Researcher: The target is the endoribonuclease YbeY from Candidatus Wildermuthbacteria: MIEIKNLSGNPLRTDFLKRIGRAVLRKEHKDNLDLSVVLVKKSKMQEFNRVYRGKDAPTNVLSFQEEELGLGELVLCPAQIRKDAKKYGITFKAELVRIFIHGLLHLVGYDHEKDMDFKKMSHKEEKYLSVVS

The starting design is a 70-residue minibinder: VKYVYSREERREMRRAFLEIAMEEFGMSEREARMEFRFFLLLLPLLDVEGFEPDVAETFRRVAREFIRRR

Predicted structure:
Amino acid sequence: MIEIKNLSGNPLRTDFLKRIGRAVLRKEHKDNLDLSVVLVKKSKMQEFNRVYRGKDAPTNVLSFQEEELGLGELVLCPAQIRKDAKKYGITFKAELVRIFIHGLLHLVGYDHEKDMDFKKMSHKEEKYLSVVS
Amino acid sequence: VKYVYSREERREMRRAFLEIAMEEFGMSEREARMEFRFFLLLLPLLDVEGFEPDVAETFRRVAREFIRRR
């Protein structure tokens, strides 16, 4: 089950993220695990990043991998994602989907800090992005 | 990213939270598990004076307030 809470103050439709998440997790054989997603304001993301990573700055996504309580959690910051989308010259929705898939693959167990897993993760990201666009 | 609480602490917190959510608020187990995940993630950020998760009365009070506001 995928649940999304929007605590960002931005009206954002999220049903398409649930559809994408179910499709990706089905392909990764993890669709039986629970995923929670929270959208937060920039200041709240800075708080999350400070408390959980010791970095007093906002970021676009934080992933919390879990083994007993489900797949894990994603914390997304729409304001930061919108800034990045503008920087890259793409739509907010495109960057949001990219960041969401990136977070999902991290939760599934791909680790971008290992050479082999990083290449697998990057390949999977490109594959899923091409299918869902 | 690592959770603030240990695996053992998270198990104990889950047991207490699910008990409250299911027995006191009538939530299904599935709903209670999902609400616990949001609660666990947000708990270290809550501005609750004197909160200690290992103090059973304080934990249960905060959990009840969270469930009421969901």

How does it sit?

Modeller: Binder helix 2 lies across the target's strands and reaches the helix bearing Phe48 and Tyr52. The binder's N-terminal loop hydrogen-bonds to the backbone of target Ser63 and Phe64, while helix 1 faces the target's acidic loop, Glu66 to Leu69. All structures and binding changes here are computed, not measured.

Researcher: Binder Glu35 forms a salt bridge with target Lys5. Going by the predictions, would I regret ordering Glu35Gly?

Modeller: Not really; predicted binding is about the same. Glycine makes no steady contact, so that bridge seems dispensable. The starting design remains the running best.

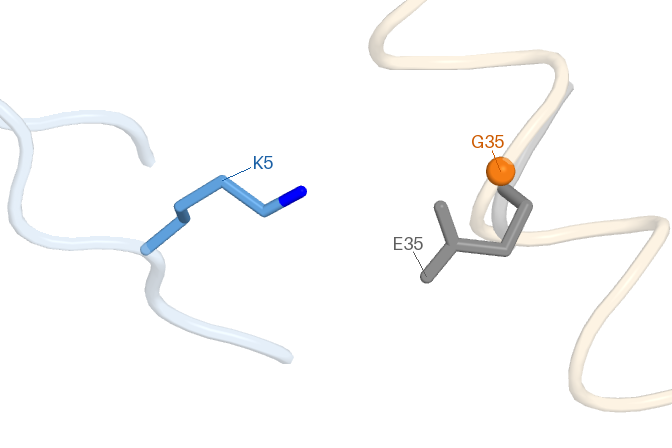
Glu35Gly beside target Lys5, with the old side chain gray, the new one orange and target residues blue. The close-ups each come from a single predicted structure, whose polar contacts are dashed; some don't hold up in repeat predictions, and the text doesn't count them.

Researcher: Val4, in the binder's opening loop, rests against target Tyr52. Say what Val4Pro does to the interaction.

Modeller: Nothing notable; the modelled interaction holds. Proline only grazes Tyr52, and binder Tyr3 loses its hydrogen bond to the target backbone. Binder Pro44 now meets Tyr52, perhaps compensating.

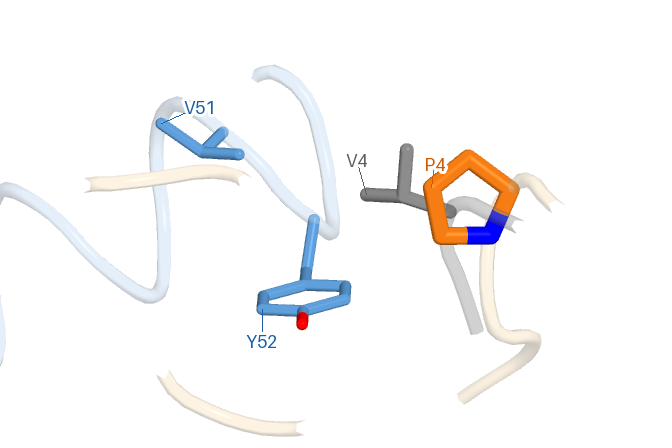
Val4Pro with target Val51 and Tyr52.

Researcher: Phe36, on binder helix 2, has no lasting target contact. Does the design bind better with Phe36Ile?

Modeller: No, it is predicted to bind about as well. Isoleucine makes no lasting contact either, consistent with a position outside the interface.

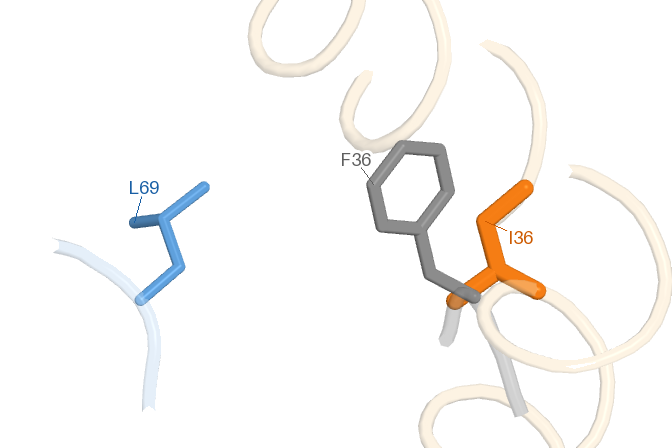
Phe36Ile with target Leu69.

Researcher: Binder Phe38 lies on the target's strands at Glu3, Lys5 and Ser36. Your verdict on Phe38Ile: tighter, looser or the same?

Modeller: The same, as computed. Isoleucine keeps target Lys5 and picks up Val38, so an aromatic ring appears unnecessary here.

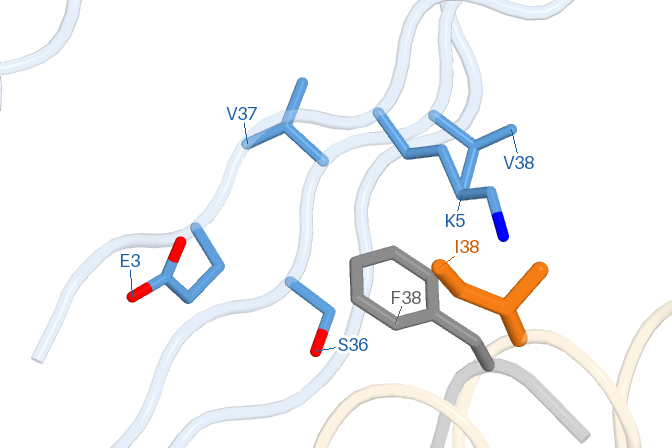
Phe38Ile with target Glu3, Lys5, Ser36 and Val38.

Researcher: Arg14Ala/Phe38Leu changes that phenylalanine along with a helix 1 arginine touching target Leu69. Is the effect on affinity positive, negative or null?

Modeller: Essentially null, in the prediction. Alanine loses the contact, leucine meets target Lys5, Leu7 and Val38, and binder Arg37 gains a salt bridge to target Asp34. Both edits seem tolerated, though opposing effects could cancel.

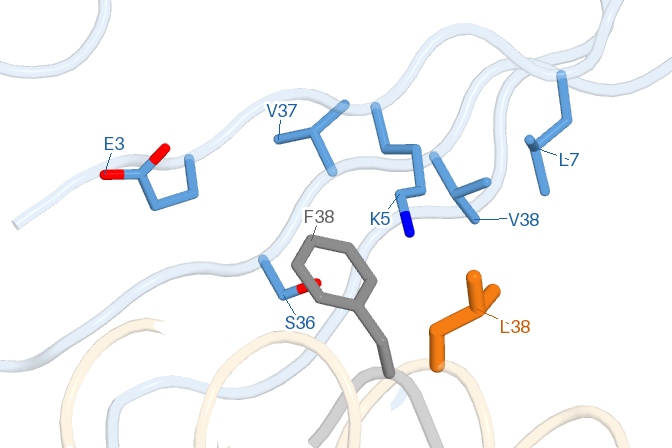
Phe38Leu with target Glu3, Lys5, Leu7, Ser36 and Val38.

Researcher: Leu41, on binder helix 2, nestles among target Phe48, Phe64, Glu73 and Val75, and its backbone hydrogen-bonds to Tyr52. Would I regret ordering Leu41Asn?

Modeller: Probably; predicted binding is far worse, and the binder can no longer be placed reliably. A polar amide likely suits this largely hydrophobic pocket poorly.

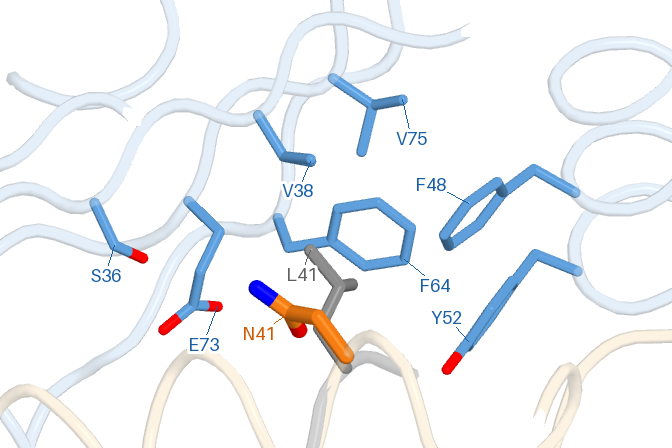
Leu41Asn, laid onto the earlier design's pose, with target Phe48, Tyr52, Phe64, Glu73 and Val75.

Researcher: Next door, binder Leu42 leans on target Phe48. What does Leu42Lys do to the interaction?

Modeller: It tightens the modelled interaction, and this mutant becomes the running best. Lysine only brushes Phe48, so its own contacts don't explain the gain. Elsewhere, binder Arg7 reaches target Glu67 and binder Arg37 pairs with Glu66, which may contribute.

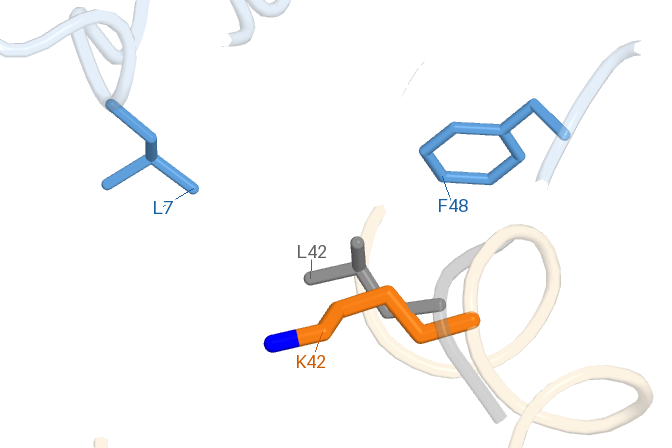
Leu42Lys with target Leu7 and Phe48.

Researcher: In that design, Leu41 still sits against target Phe48 and Phe64. Does the binder bind better with Leu41Phe?

Modeller: No, it is expected to bind far worse, with no trustworthy placement on the target. The ring is probably too bulky. Together with the asparagine result, this suggests the pocket selects for both shape and hydrophobicity.

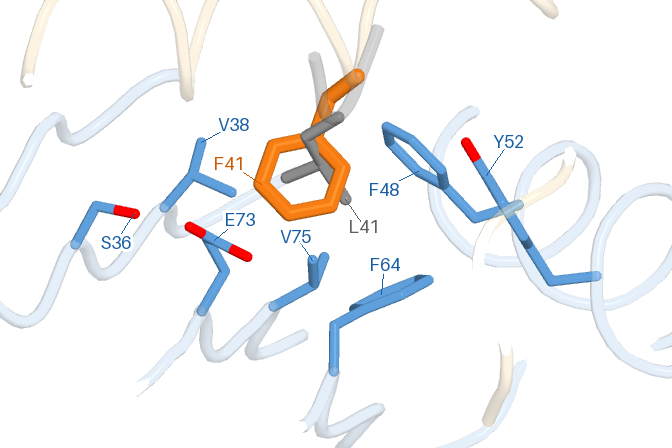
Leu41Phe with target Phe48, Tyr52, Phe64, Glu73 and Val75.

Researcher: Back to binder Phe38, over target Glu3, Lys5 and Ser36. Is Phe38Tyr tighter, looser or the same?

Modeller: About the same, by prediction. Tyrosine contacts target Leu7, Val38 and Phe48 instead. Binder Met34 loses touch with target Met1 and Asp34, and binder Lys42 comes near the like-charged target Lys44. This surface seems to accommodate several arrangements.

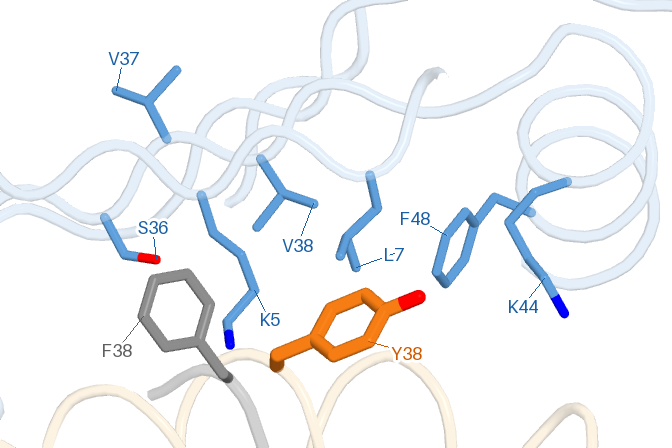
Phe38Tyr with target Lys5, Leu7, Val38, Lys44 and Phe48.

Researcher: Arg37, on binder helix 2, forms salt bridges with target Glu66 and Glu73. Which way does Arg37Tyr move affinity, if at all?

Modeller: The predicted effect is negative. Tyrosine touches target Ser36 and Glu73 and hydrogen-bonds to the Leu69 backbone, but cannot pair charges. Binder Val1 and Tyr3 also lose contacts. Those two carboxylates probably favor a positive partner, so Arg37 stays.

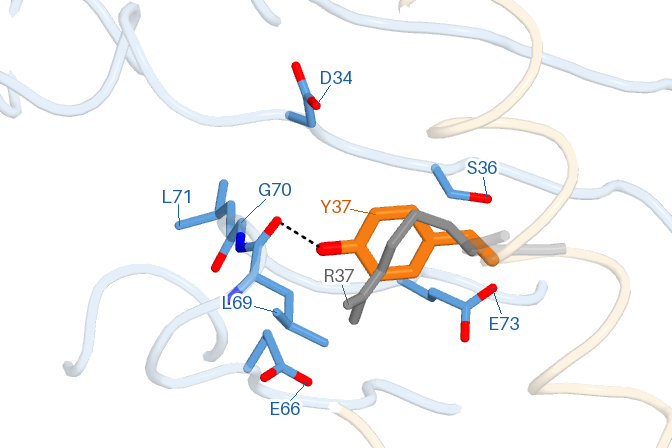
Arg37Tyr with target Ser36, Glu66, Leu69 and Glu73.

Researcher: Arg7, on binder helix 1, lies along target Glu67 and Glu68, forming a salt bridge with Glu67. Is Arg7Leu an order I'd regret?

Modeller: No, it improves predicted binding and joins Lys42 in the running best. Leucine keeps contact with both glutamates and adds target Leu69. Covering the loop's nonpolar atoms may be worth more than a salt bridge competing with water.

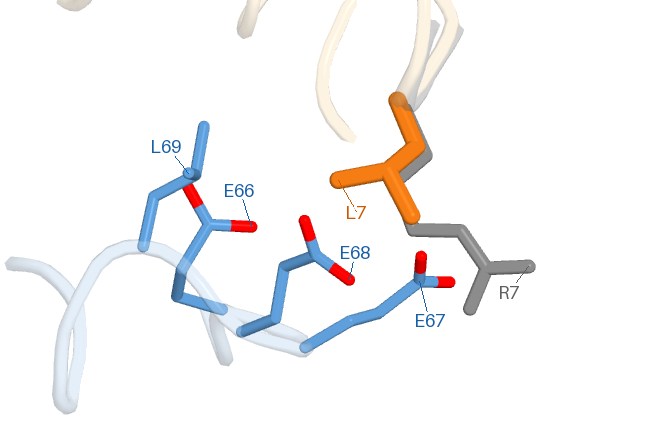
Arg7Leu with target Glu66, Glu67, Glu68 and Leu69.

Researcher: Val4Leu/Leu7Arg changes that new leucine and the binder valine touching target Tyr52. What happens to the interaction?

Modeller: It loosens, in the model. Binder Leu4 still touches Tyr52, while Arg7 regains the Glu67 bridge but misses Leu69. Undoing the previous gain is the likely cause, though Val4Leu's share isn't isolated. Neither edit is kept.

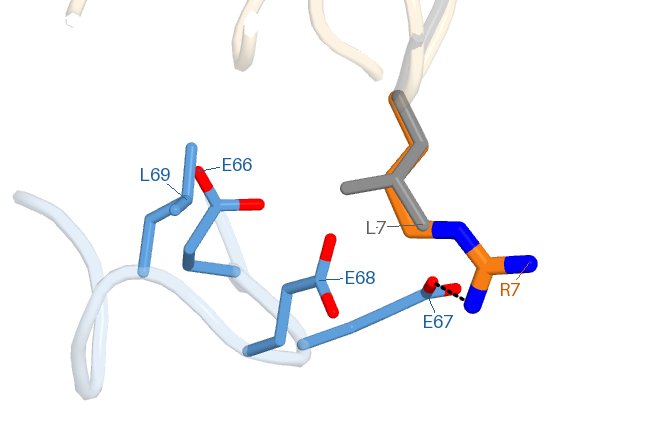
Leu7Arg with target Glu66, Glu67, Glu68 and Leu69.

Researcher: Binder Leu45 fits against the target helix at Glu47, Phe48, Val51 and Tyr52. Is binding better with Leu45Lys?

Modeller: No, it is predicted to be far worse. Lysine holds no steady contact, even with target Glu47. Binder Leu41 loses its hydrogen bond to Tyr52, and binder Arg10 its bridge to Glu67. This patch probably needs a nonpolar side chain to seat helix 2.

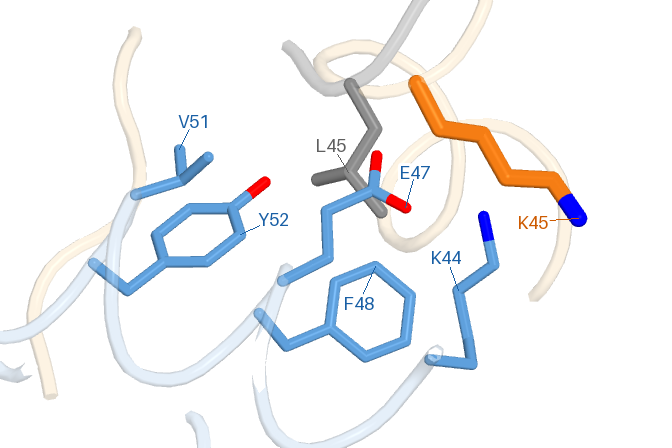
Leu45Lys with target Glu47, Phe48, Val51 and Tyr52.

Researcher: Arg30, early in binder helix 2, touches target Met1. What's the verdict on Arg30Lys?

Modeller: The same computed binding. Lysine also touches Met1, so either long, positive side chain seems to serve.

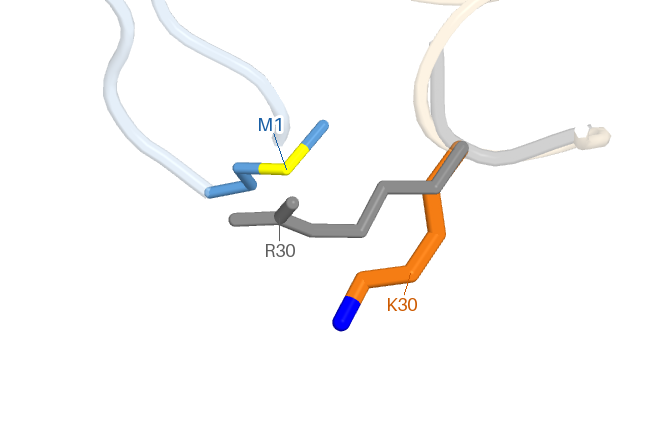
Arg30Lys with target Met1.

Researcher: Arg14Tyr/Glu35Lys alters the binder residues that meet target Leu69 and Lys5, respectively. Positive, negative or null for affinity?

Modeller: Strongly negative, as predicted, with no dependable bound arrangement. Glycine at 35 is tolerated, so losing the bridge is unlikely to be the whole reason. The new lysine may repel target Lys5, or tyrosine may crowd the loop; this mutant can't separate the two.

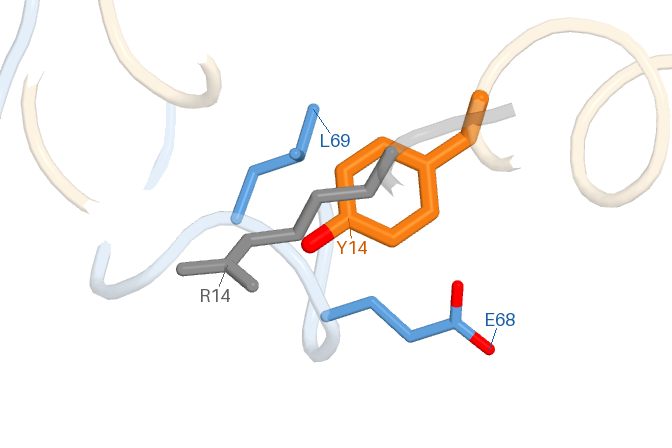
Arg14Tyr with target Glu68 and Leu69.

Researcher: Binder Tyr3 lies along target Phe64, Gln65 and Glu66, and hydrogen-bonds to Glu73 and the Phe64 backbone. Would I regret Tyr3His?

Modeller: Probably; expected binding falls sharply. Histidine keeps no steady contact, and binder Val1 loses target Arg53, Phe64 and its backbone bond with Ser63. Tyrosine's larger ring and hydroxyl likely anchor the whole N-terminal loop.

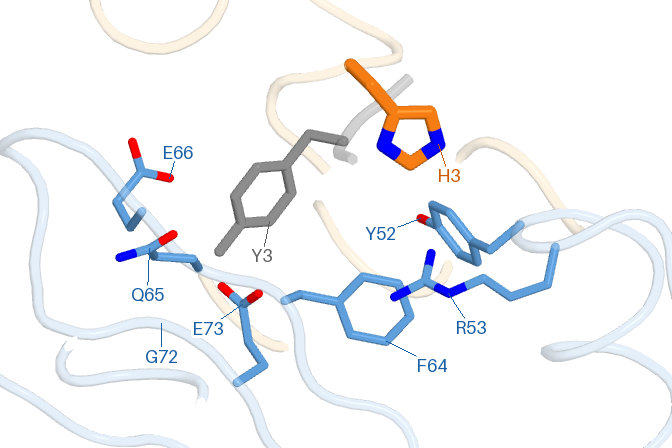
Tyr3His with target Arg53, Phe64, Gln65, Glu66 and Glu73.

Researcher: On binder helix 1, Arg11 pairs with target Glu68 and touches Leu69, while binder Lys42 grazes target Leu7 and Phe48. Say what Arg11Trp/Lys42Phe does to the interaction.

Modeller: It tightens the predicted interaction, and both edits enter the running best. Tryptophan hydrogen-bonds to Glu68 and lies against it and Leu69. Phenylalanine settles onto target Leu7, Val38 and Phe48. A few contacts shift elsewhere, including binder Leu7 leaving Leu69. Greater nonpolar burial is a plausible reason, but neither edit can be credited alone.

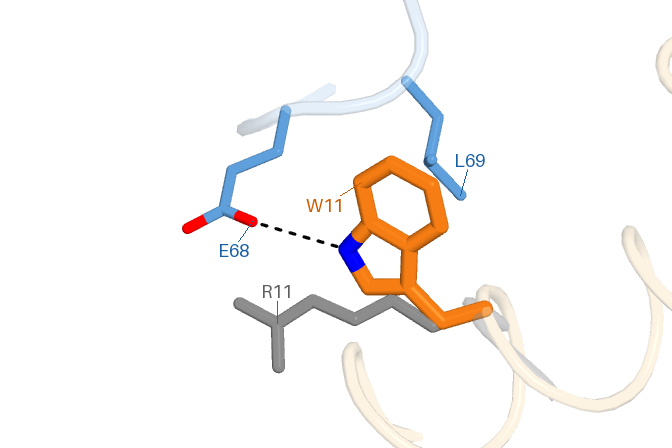
Arg11Trp with target Glu68 and Leu69.

Researcher: Which design is best overall?

Modeller: That mutant, which is Arg7Leu/Arg11Trp/Leu42Phe relative to the start. It is predicted to bind far better than the starting design, with a confidently modelled interface.

Its sequence is: VKYVYSLEERWEMRRAFLEIAMEEFGMSEREARMEFRFFLLFLPLLDVEGFEPDVAETFRRVAREFIRRR

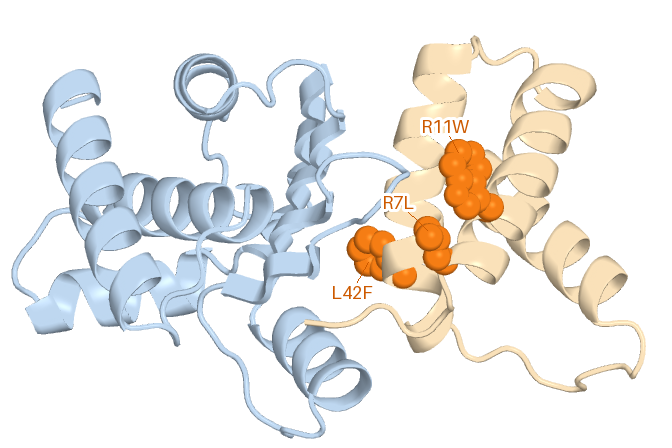
The final complex, with the target pale blue, the binder pale orange and side chains that differ from the start as orange spheres.

Researcher: So what does this target want from a binder?

Modeller: The predictions favor leucines at binder positions 41 and 45, against the hydrophobic surface around target Phe48. They favor Tyr3 holding the binder's opening loop along target Phe64, and a positive Arg37 between target Glu66 and Glu73.

The target's acidic loop also accepts nonpolar cover: leucine does better than arginine at binder position 7, and the best design combines Trp11 on that loop with Phe42 against target Leu7, Val38 and Phe48. Position 42 need not be hydrophobic, though, since lysine outdoes the original leucine. Position 38 takes various aliphatic or aromatic side chains, and positions 4, 30, 35 and 36 each tolerate a single edit.

The modelling argues against a polar or bulkier residue at 41, a charge at 45, histidine at 3, trading away Arg37's charge, and combining Tyr14 with Lys35.